# Trying substitutions in a minibinder for a GNAT acetyltransferase

A proline sits near the start of a helix on our target, a bacterial GNAT family N-acetyltransferase, offering its nonpolar ring to a partner. Around it lie acidic side chains and a stretch of backbone available for hydrogen bonding.

The target sequence: MEITYKQITPDTPSLIDLFNHSDYFPIKEKHDTKRIAKMFEKANLVISAWHNETLVGISRSLTDFCYCCYLSDLAVRDDYKRKGIGKKLVELTKEKAGDQCKLILQSSPGAMEFYTSIGMDRIDSAFIIQREI

The starting 70-residue minibinder: GKEPEMALFQIIVIPKGAPGKKESWLLSVDEEEADKILKEFARHFVRLAGRRYGLSTDPKDYEILIVRQN

Backbone model:
Amino acid sequence: MEITYKQITPDTPSLIDLFNHSDYFPIKEKHDTKRIAKMFEKANLVISAWHNETLVGISRSLTDFCYCCYLSDLAVRDDYKRKGIGKKLVELTKEKAGDQCKLILQSSPGAMEFYTSIGMDRIDSAFIIQREI
Amino acid sequence: GKEPEMALFQIIVIPKGAPGKKESWLLSVDEEEADKILKEFARHFVRLAGRRYGLSTDPKDYEILIVRQN
């Protein structure tokens, strides 16, 4: 099985297809086409994973390339899990953000072990004001 | 209402020659633009399904159902 990684933002139908077949890092509105299109339009570091012409993984980040990188979404197609795709997407994200950037994310409760297993450190100093809509 | 509202739809594509390989997607779109957007997405989903299973990518070879969910 050969997976190709690209720094290319997929088209919205491919993203909807991926999110309809992924529950690894759920986005509450994972079928909201307008919000998804805007999220990917505004992100500036997107890495996509492909098997042939099927989108099988995505990482979406916001970064200044010189200090911080926030990895907001990481999703892997259900039937492609446990093949190292998620790990590779995180590694490529850090590589493209660069040595000067810290890479930070908010994990779902179910993904805590995954991030630790790929070498990320937990931190205790995060605060949130939740989305209202 | 007069403000755009998001409506939830299911798009189902059923290959006419292999109906057991039907696929479906859930998506929400602006209700006022739903007709145009859903037809465009259906064409893309046909292409994705056809290439994924080695079938036709021509929408005419599929039965396409668009079903409002809410």

All structures and binding outcomes here are a model's predictions, not measurements.

That proline is P13. In the starting design, F41, H44 and F45 on the binder's first helix gather around it, while L48, R51 and R52 face the target's D17 and E53. The binder's second strand runs past the target's N20, H31 and T33. Each mutant is made from, and compared with, the best design so far, called the reference.

## L48→R

What happens when L48→R puts a positive charge on the binder's helix? Predicted affinity falls. Leucine rests against the target's D17, whereas arginine forms a salt bridge with D11 and a hydrogen bond to S14. The binder's R52 also trades the target's D17 for D79. The new polar contacts may not repay what is lost around D17.

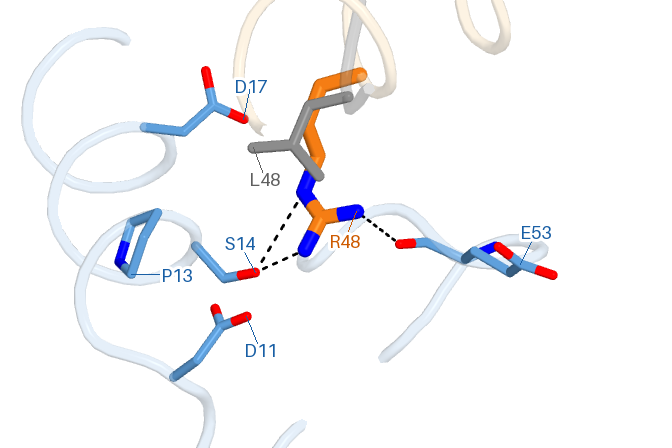
L48→R near the target's D11, S14 and D17, with the old side chain gray, the new one orange and target residues blue. Throughout, dashed lines are the polar contacts of just the one model drawn; a bond that most other predictions lack is treated as absent in the text.

## W25→S and L26→H

How does the second strand take W25→S with L26→H? This mutant is far less likely to bind, by the model, which finds no reliable placement for it. In the reference, W25 lies against the target's D17 and N20 and hydrogen-bonds to D17, while L26 bonds to N20 through its backbone. Losing the broad tryptophan ring is a plausible cause, though the substitutions are not separated.

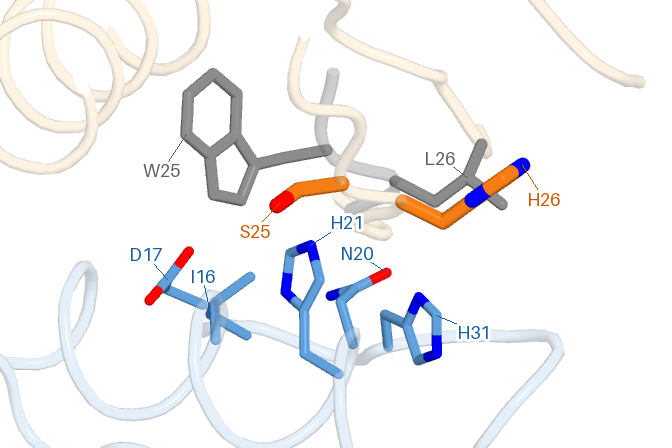
W25→S and L26→H beside the target's D17, N20 and H31.

## M6→K and L48→I

What comes of pairing M6→K with L48→I? Predicted affinity rises, and this mutant becomes the reference. On the first strand, methionine only grazes the target's D32 and K34, but lysine settles against D32 in a salt bridge. Isoleucine keeps the helix's contact with the target's D17, while the binder's R52 switches from D17 to D79. The new charge pair is an appealing explanation, but either substitution could contribute.

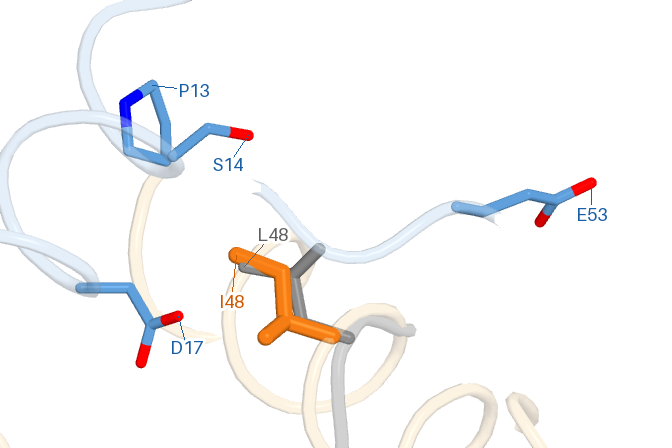
L48→I with the target's P13, S14 and D17.

## L27→N

Can the second strand accommodate L27→N? The substitution is predicted to impair binding severely. Leucine sits against the target's T33, and with asparagine the model cannot settle on a complex. A short polar amide is probably a poor replacement for hydrocarbon next to threonine's methyl group.

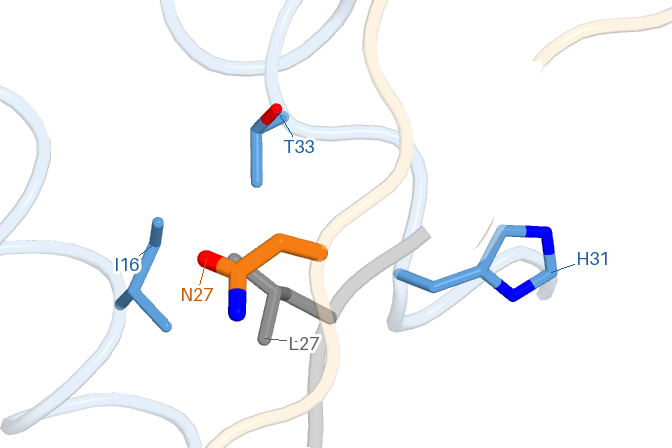
L27→N near the target's I16, H31 and T33.

## L27→I and I48→L

Does exchanging isomers, through L27→I and I48→L, matter? The mutant is less likely to bind, by the model. Position 27 still meets the target's T33 and position 48 still meets D17, while the binder's R52 returns from D79 to D17. Such similar contacts do not explain the decline.

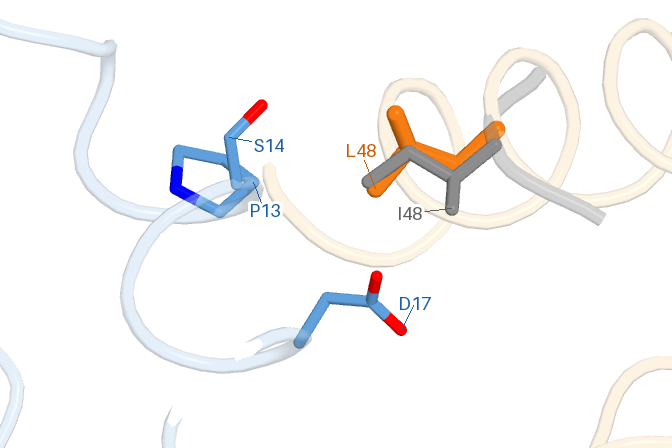
I48→L beside the target's P13, S14 and D17.

## L27→I and F41→Y

What if L27→I comes with F41→Y instead? Predicted affinity is about the same, so the reference stays. Isoleucine keeps the contact with the target's T33, and tyrosine covers T12, P13 and T33 as phenylalanine does. Contacts shift elsewhere, but both side chains seem able to do their predecessors' jobs here.

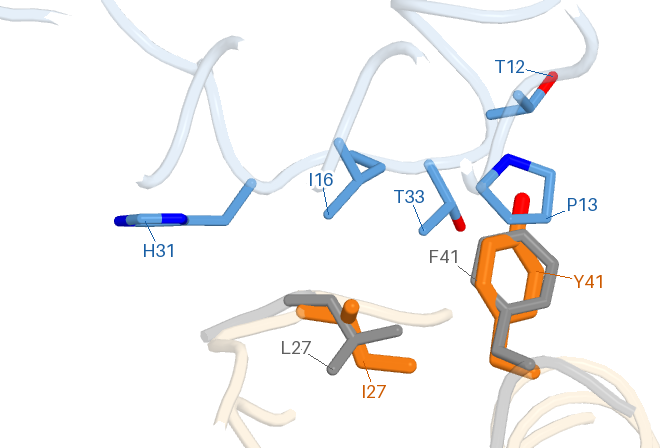
F41→Y and L27→I among the target's T12, P13 and T33.

## F41→W

How does a larger ring fare, with F41→W? It is predicted to impair binding. Tryptophan retains the target's T12, P13 and T33 and also reaches I16, while among other shifts the binder's K6 stops resting against D32. The bulk may nudge the partners out of their best fit, so touching more of the target need not help.

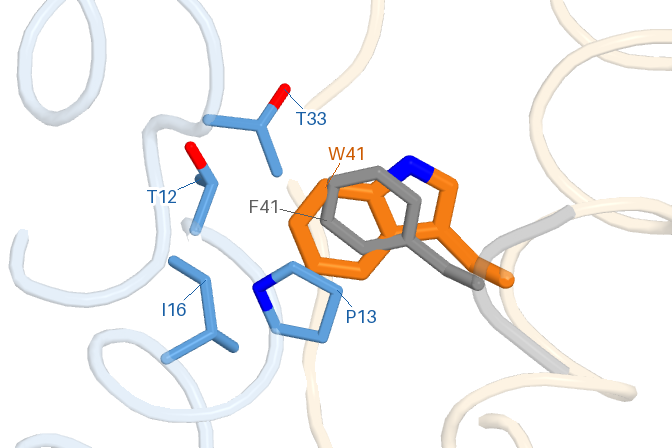
F41→W with the target's T12, P13, I16 and T33.

## R51→H

What does R51→H do farther along the helix? Predicted affinity holds about steady, and the reference keeps arginine. Histidine still touches the target's E53 but gives up the salt bridge, suggesting that this charge pair contributes little.

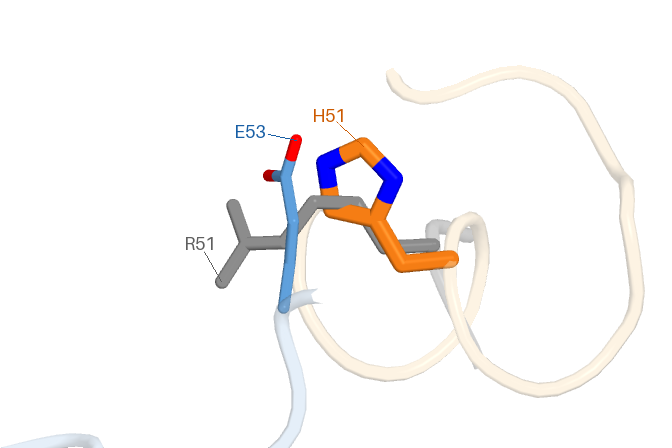
R51→H next to the target's E53.

## V29→Q and H44→W

Where do V29→Q and H44→W take the design? Binding becomes less likely, by the model. On the strand, glutamine hydrogen-bonds to the target's T33, which valine hardly reaches. On the helix, tryptophan keeps histidine's contact with P13 and adds the target's D11. These gains leave the result unexplained, though drawing polar groups out of water can carry a cost.

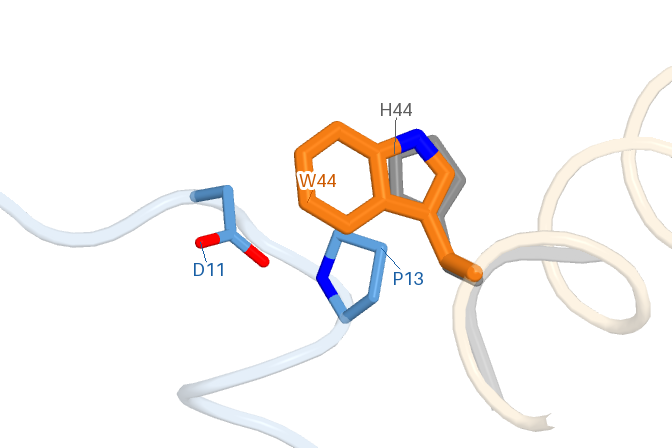
H44→W beside the target's D11 and P13.

## S28→Q and F41→S

What follows from S28→Q together with F41→S? Predicted affinity falls sharply, and no dependable complex emerges. In the reference, S28 pairs its backbone with that of the target's H31 and T33, while F41 covers T12, P13 and T33. Glutamine could crowd the pairing, and serine leaves most of the ring's space empty. Either might be responsible.

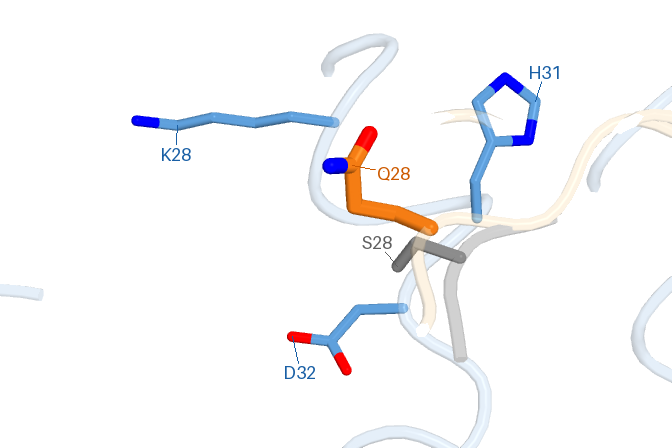
S28→Q near the target's K28, H31 and D32.

## F45→L and I48→N

How does the helix respond to F45→L and I48→N? The pair is predicted to impair binding greatly, leaving the binder's position uncertain. F45 normally lies against the target's P13 and I16, and I48 against D17. Shrinking one and making the other polar probably erodes the helix's nonpolar face.

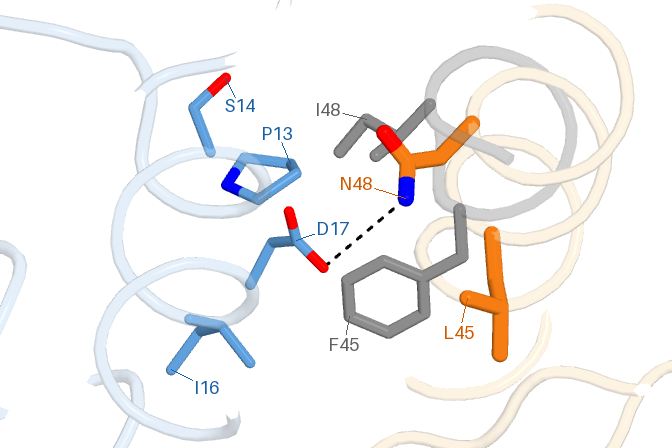
I48→N and F45→L with the target's P13, I16 and D17.

## H44→R and R52→D

What about rearranging charge with H44→R and R52→D? By the model, this mutant is much less likely to bind, and it has no convincing docked arrangement. The reference's H44 touches the target's P13, while its R52 lies against R77 and forms a salt bridge with D79. Aspartate could be repelled by that acidic partner, although arginine beside P13 may also hurt.

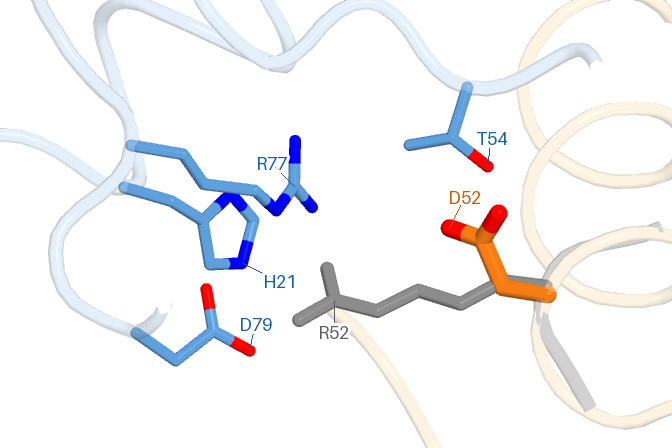
R52→D laid onto the earlier design's pose, near the target's T54, R77 and D79.

## I37→D

Does I37→D, early in the helix, make a difference? It is predicted to improve binding and joins the reference. Neither side chain has a lasting contact with the target, so the effect appears indirect. The binder's loop residue E33 gains a salt bridge with the target's K34, and the binder's R52 moves from D79 to D17. Added negative charge or a small local adjustment may favor the approach to K34.

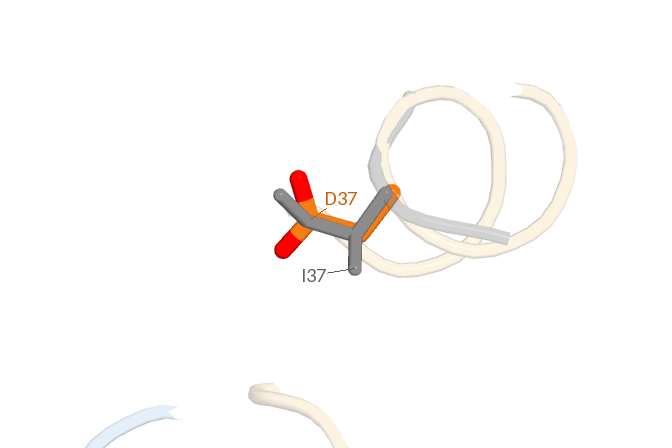
I37→D, with no target residue close enough to be drawn.

## L26→K and H44→A

What is the effect of L26→K with H44→A? Predicted affinity rises, and both are carried forward. Lysine preserves leucine's backbone hydrogen bond to the target's N20 and its contact with H31, and alanine still touches P13. The binder's R52 gains a hydrogen bond to the target's T54. These contacts do not reveal which substitution helps.

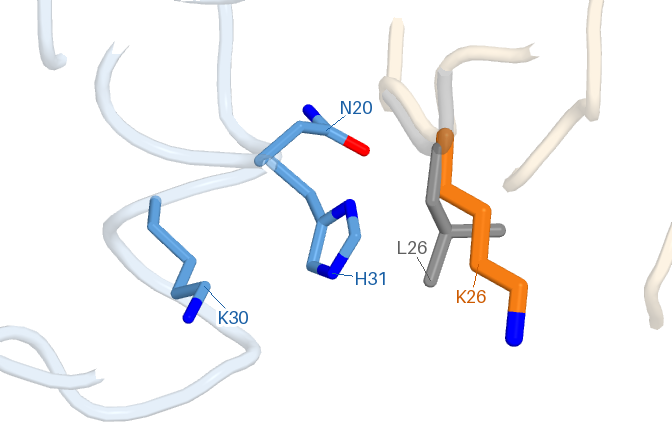
L26→K beside the target's N20, K30 and H31.

## S28→L and D30→V

How does a more hydrophobic strand perform, with S28→L and D30→V? The mutant is far less likely to bind, by the model, which cannot place it reliably. Valine cannot reproduce D30's salt bridge with the target's K34. Leucine lacks serine's hydroxyl and may obstruct the close backbone pairing with the target's H31 and T33. The two effects cannot be told apart here.

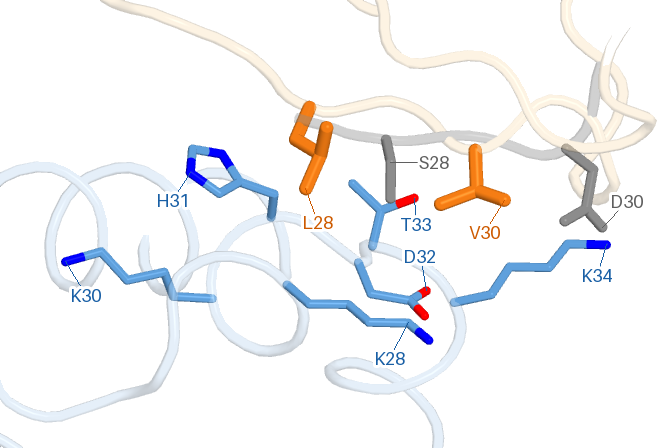
S28→L and D30→V laid onto the earlier design's pose, near the target's H31, T33 and K34.

## I48→L

What does I48→L do on its own? Predicted affinity is essentially unchanged, and isoleucine stays. Both isomers nestle against the target's P13 and D17, so the position of the branch seems unimportant in this reference.

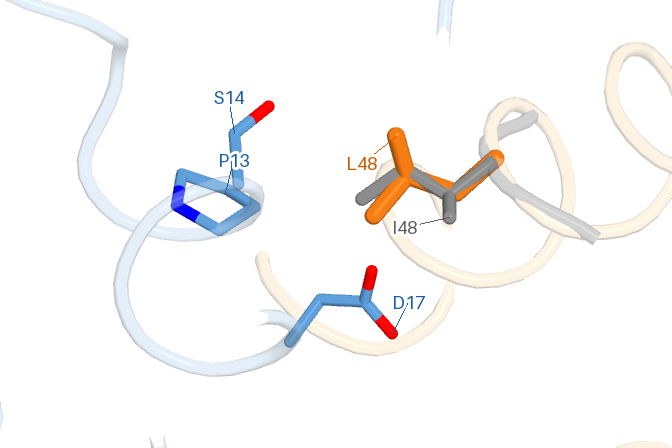
I48→L with the target's P13, S14 and D17.

## L27→H and R52→E

How do L27→H and R52→E play out? They are predicted to impair binding heavily, with no trustworthy complex to inspect. Histidine puts a polar ring where leucine meets the target's T33. Glutamate replaces an arginine that bonds to the target's D17 and T54, potentially setting acid against acid. Both are plausible liabilities.

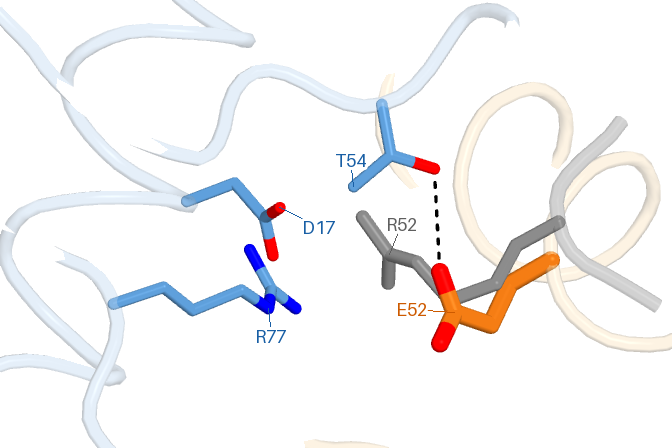
R52→E near the target's D17, T54 and R77.

## F41→Y

And F41→Y by itself? The mutant is about as likely to bind as the reference, by the model, and is not adopted. Tyrosine meets the same target residues, T12, P13 and T33, apparently with room for its hydroxyl.

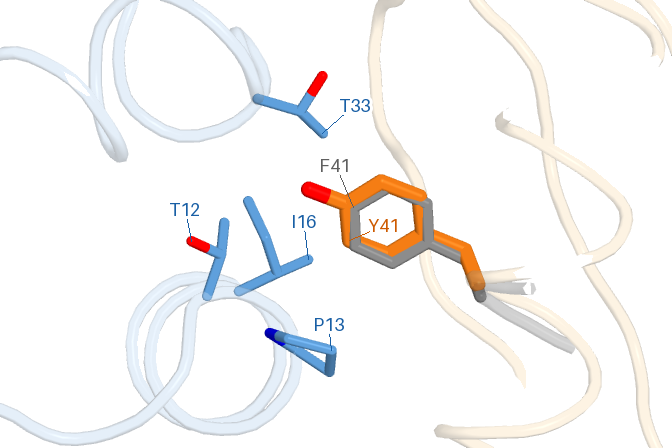
F41→Y among the target's T12, P13, I16 and T33.

## F41→Q

What happens with an amide there, in F41→Q? Predicted affinity falls steeply. Glutamine only brushes the target's T12 and P13 and loses T33, and the binder's R52 loses its hydrogen bond to T54. A flexible polar chain seems unable to replace a flat ring against the proline.

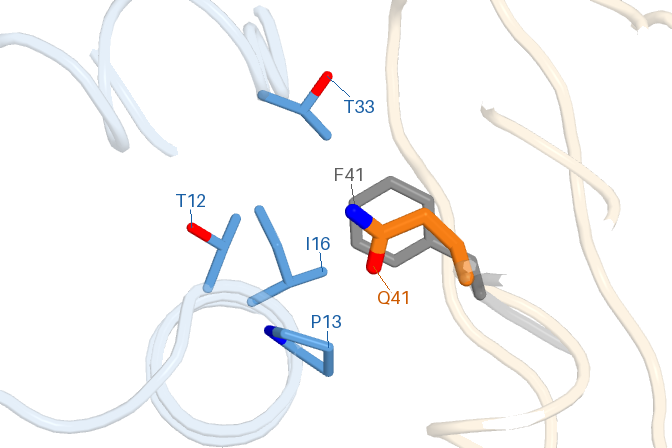
F41→Q beside the target's T12, P13, I16 and T33.

## The resulting design

The best design carries M6→K, L26→K, I37→D, H44→A and L48→I. By the model, it is far more likely to bind than the starting design, and its interface is predicted with confidence.

Its sequence: GKEPEKALFQIIVIPKGAPGKKESWKLSVDEEEADKDLKEFARAFVRIAGRRYGLSTDPKDYEILIVRQN

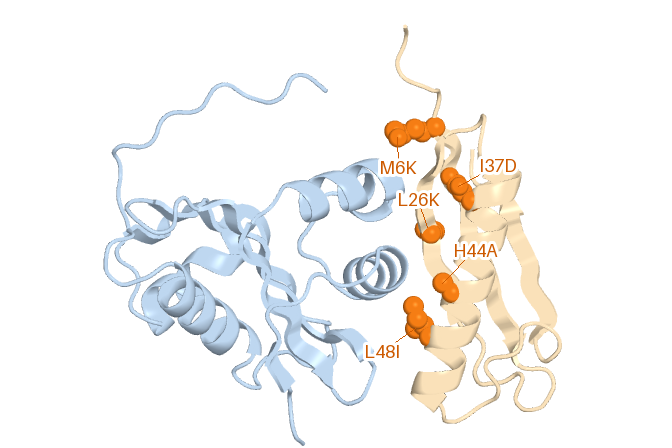
The whole final complex, with the target pale blue, the binder pale orange and side chains that differ from the start as orange spheres.

## What this target wants from a binder

The predictions favor a nonpolar helix face over the target's P13. Binder position 41 does best with phenylalanine or tyrosine, with tryptophan worse and glutamine much worse. F45 and either isoleucine or leucine at 48 complete that face, and alanine is enough at 44.

Along the binder's second strand, the favored pattern is tryptophan at 25 against the target's D17 and N20, an aliphatic side chain at 27 against T33, and serine at 28, where the backbones pair. Support for W25, S28 and F45 comes from double mutants, so it is less direct.

Around this center, the predictions favor complementary charges: the binder's K6 for the target's D32, its D30 and E33 for K34, and its R52 for D17 or D79. Aspartate at binder position 37 appears to help indirectly, while the salt bridge from 51 looks dispensable. The changes to avoid, by the model, are polar replacements for the nonpolar contacts at 27, 41 and 48 and, more tentatively, bulk at 28 or an acid at 52.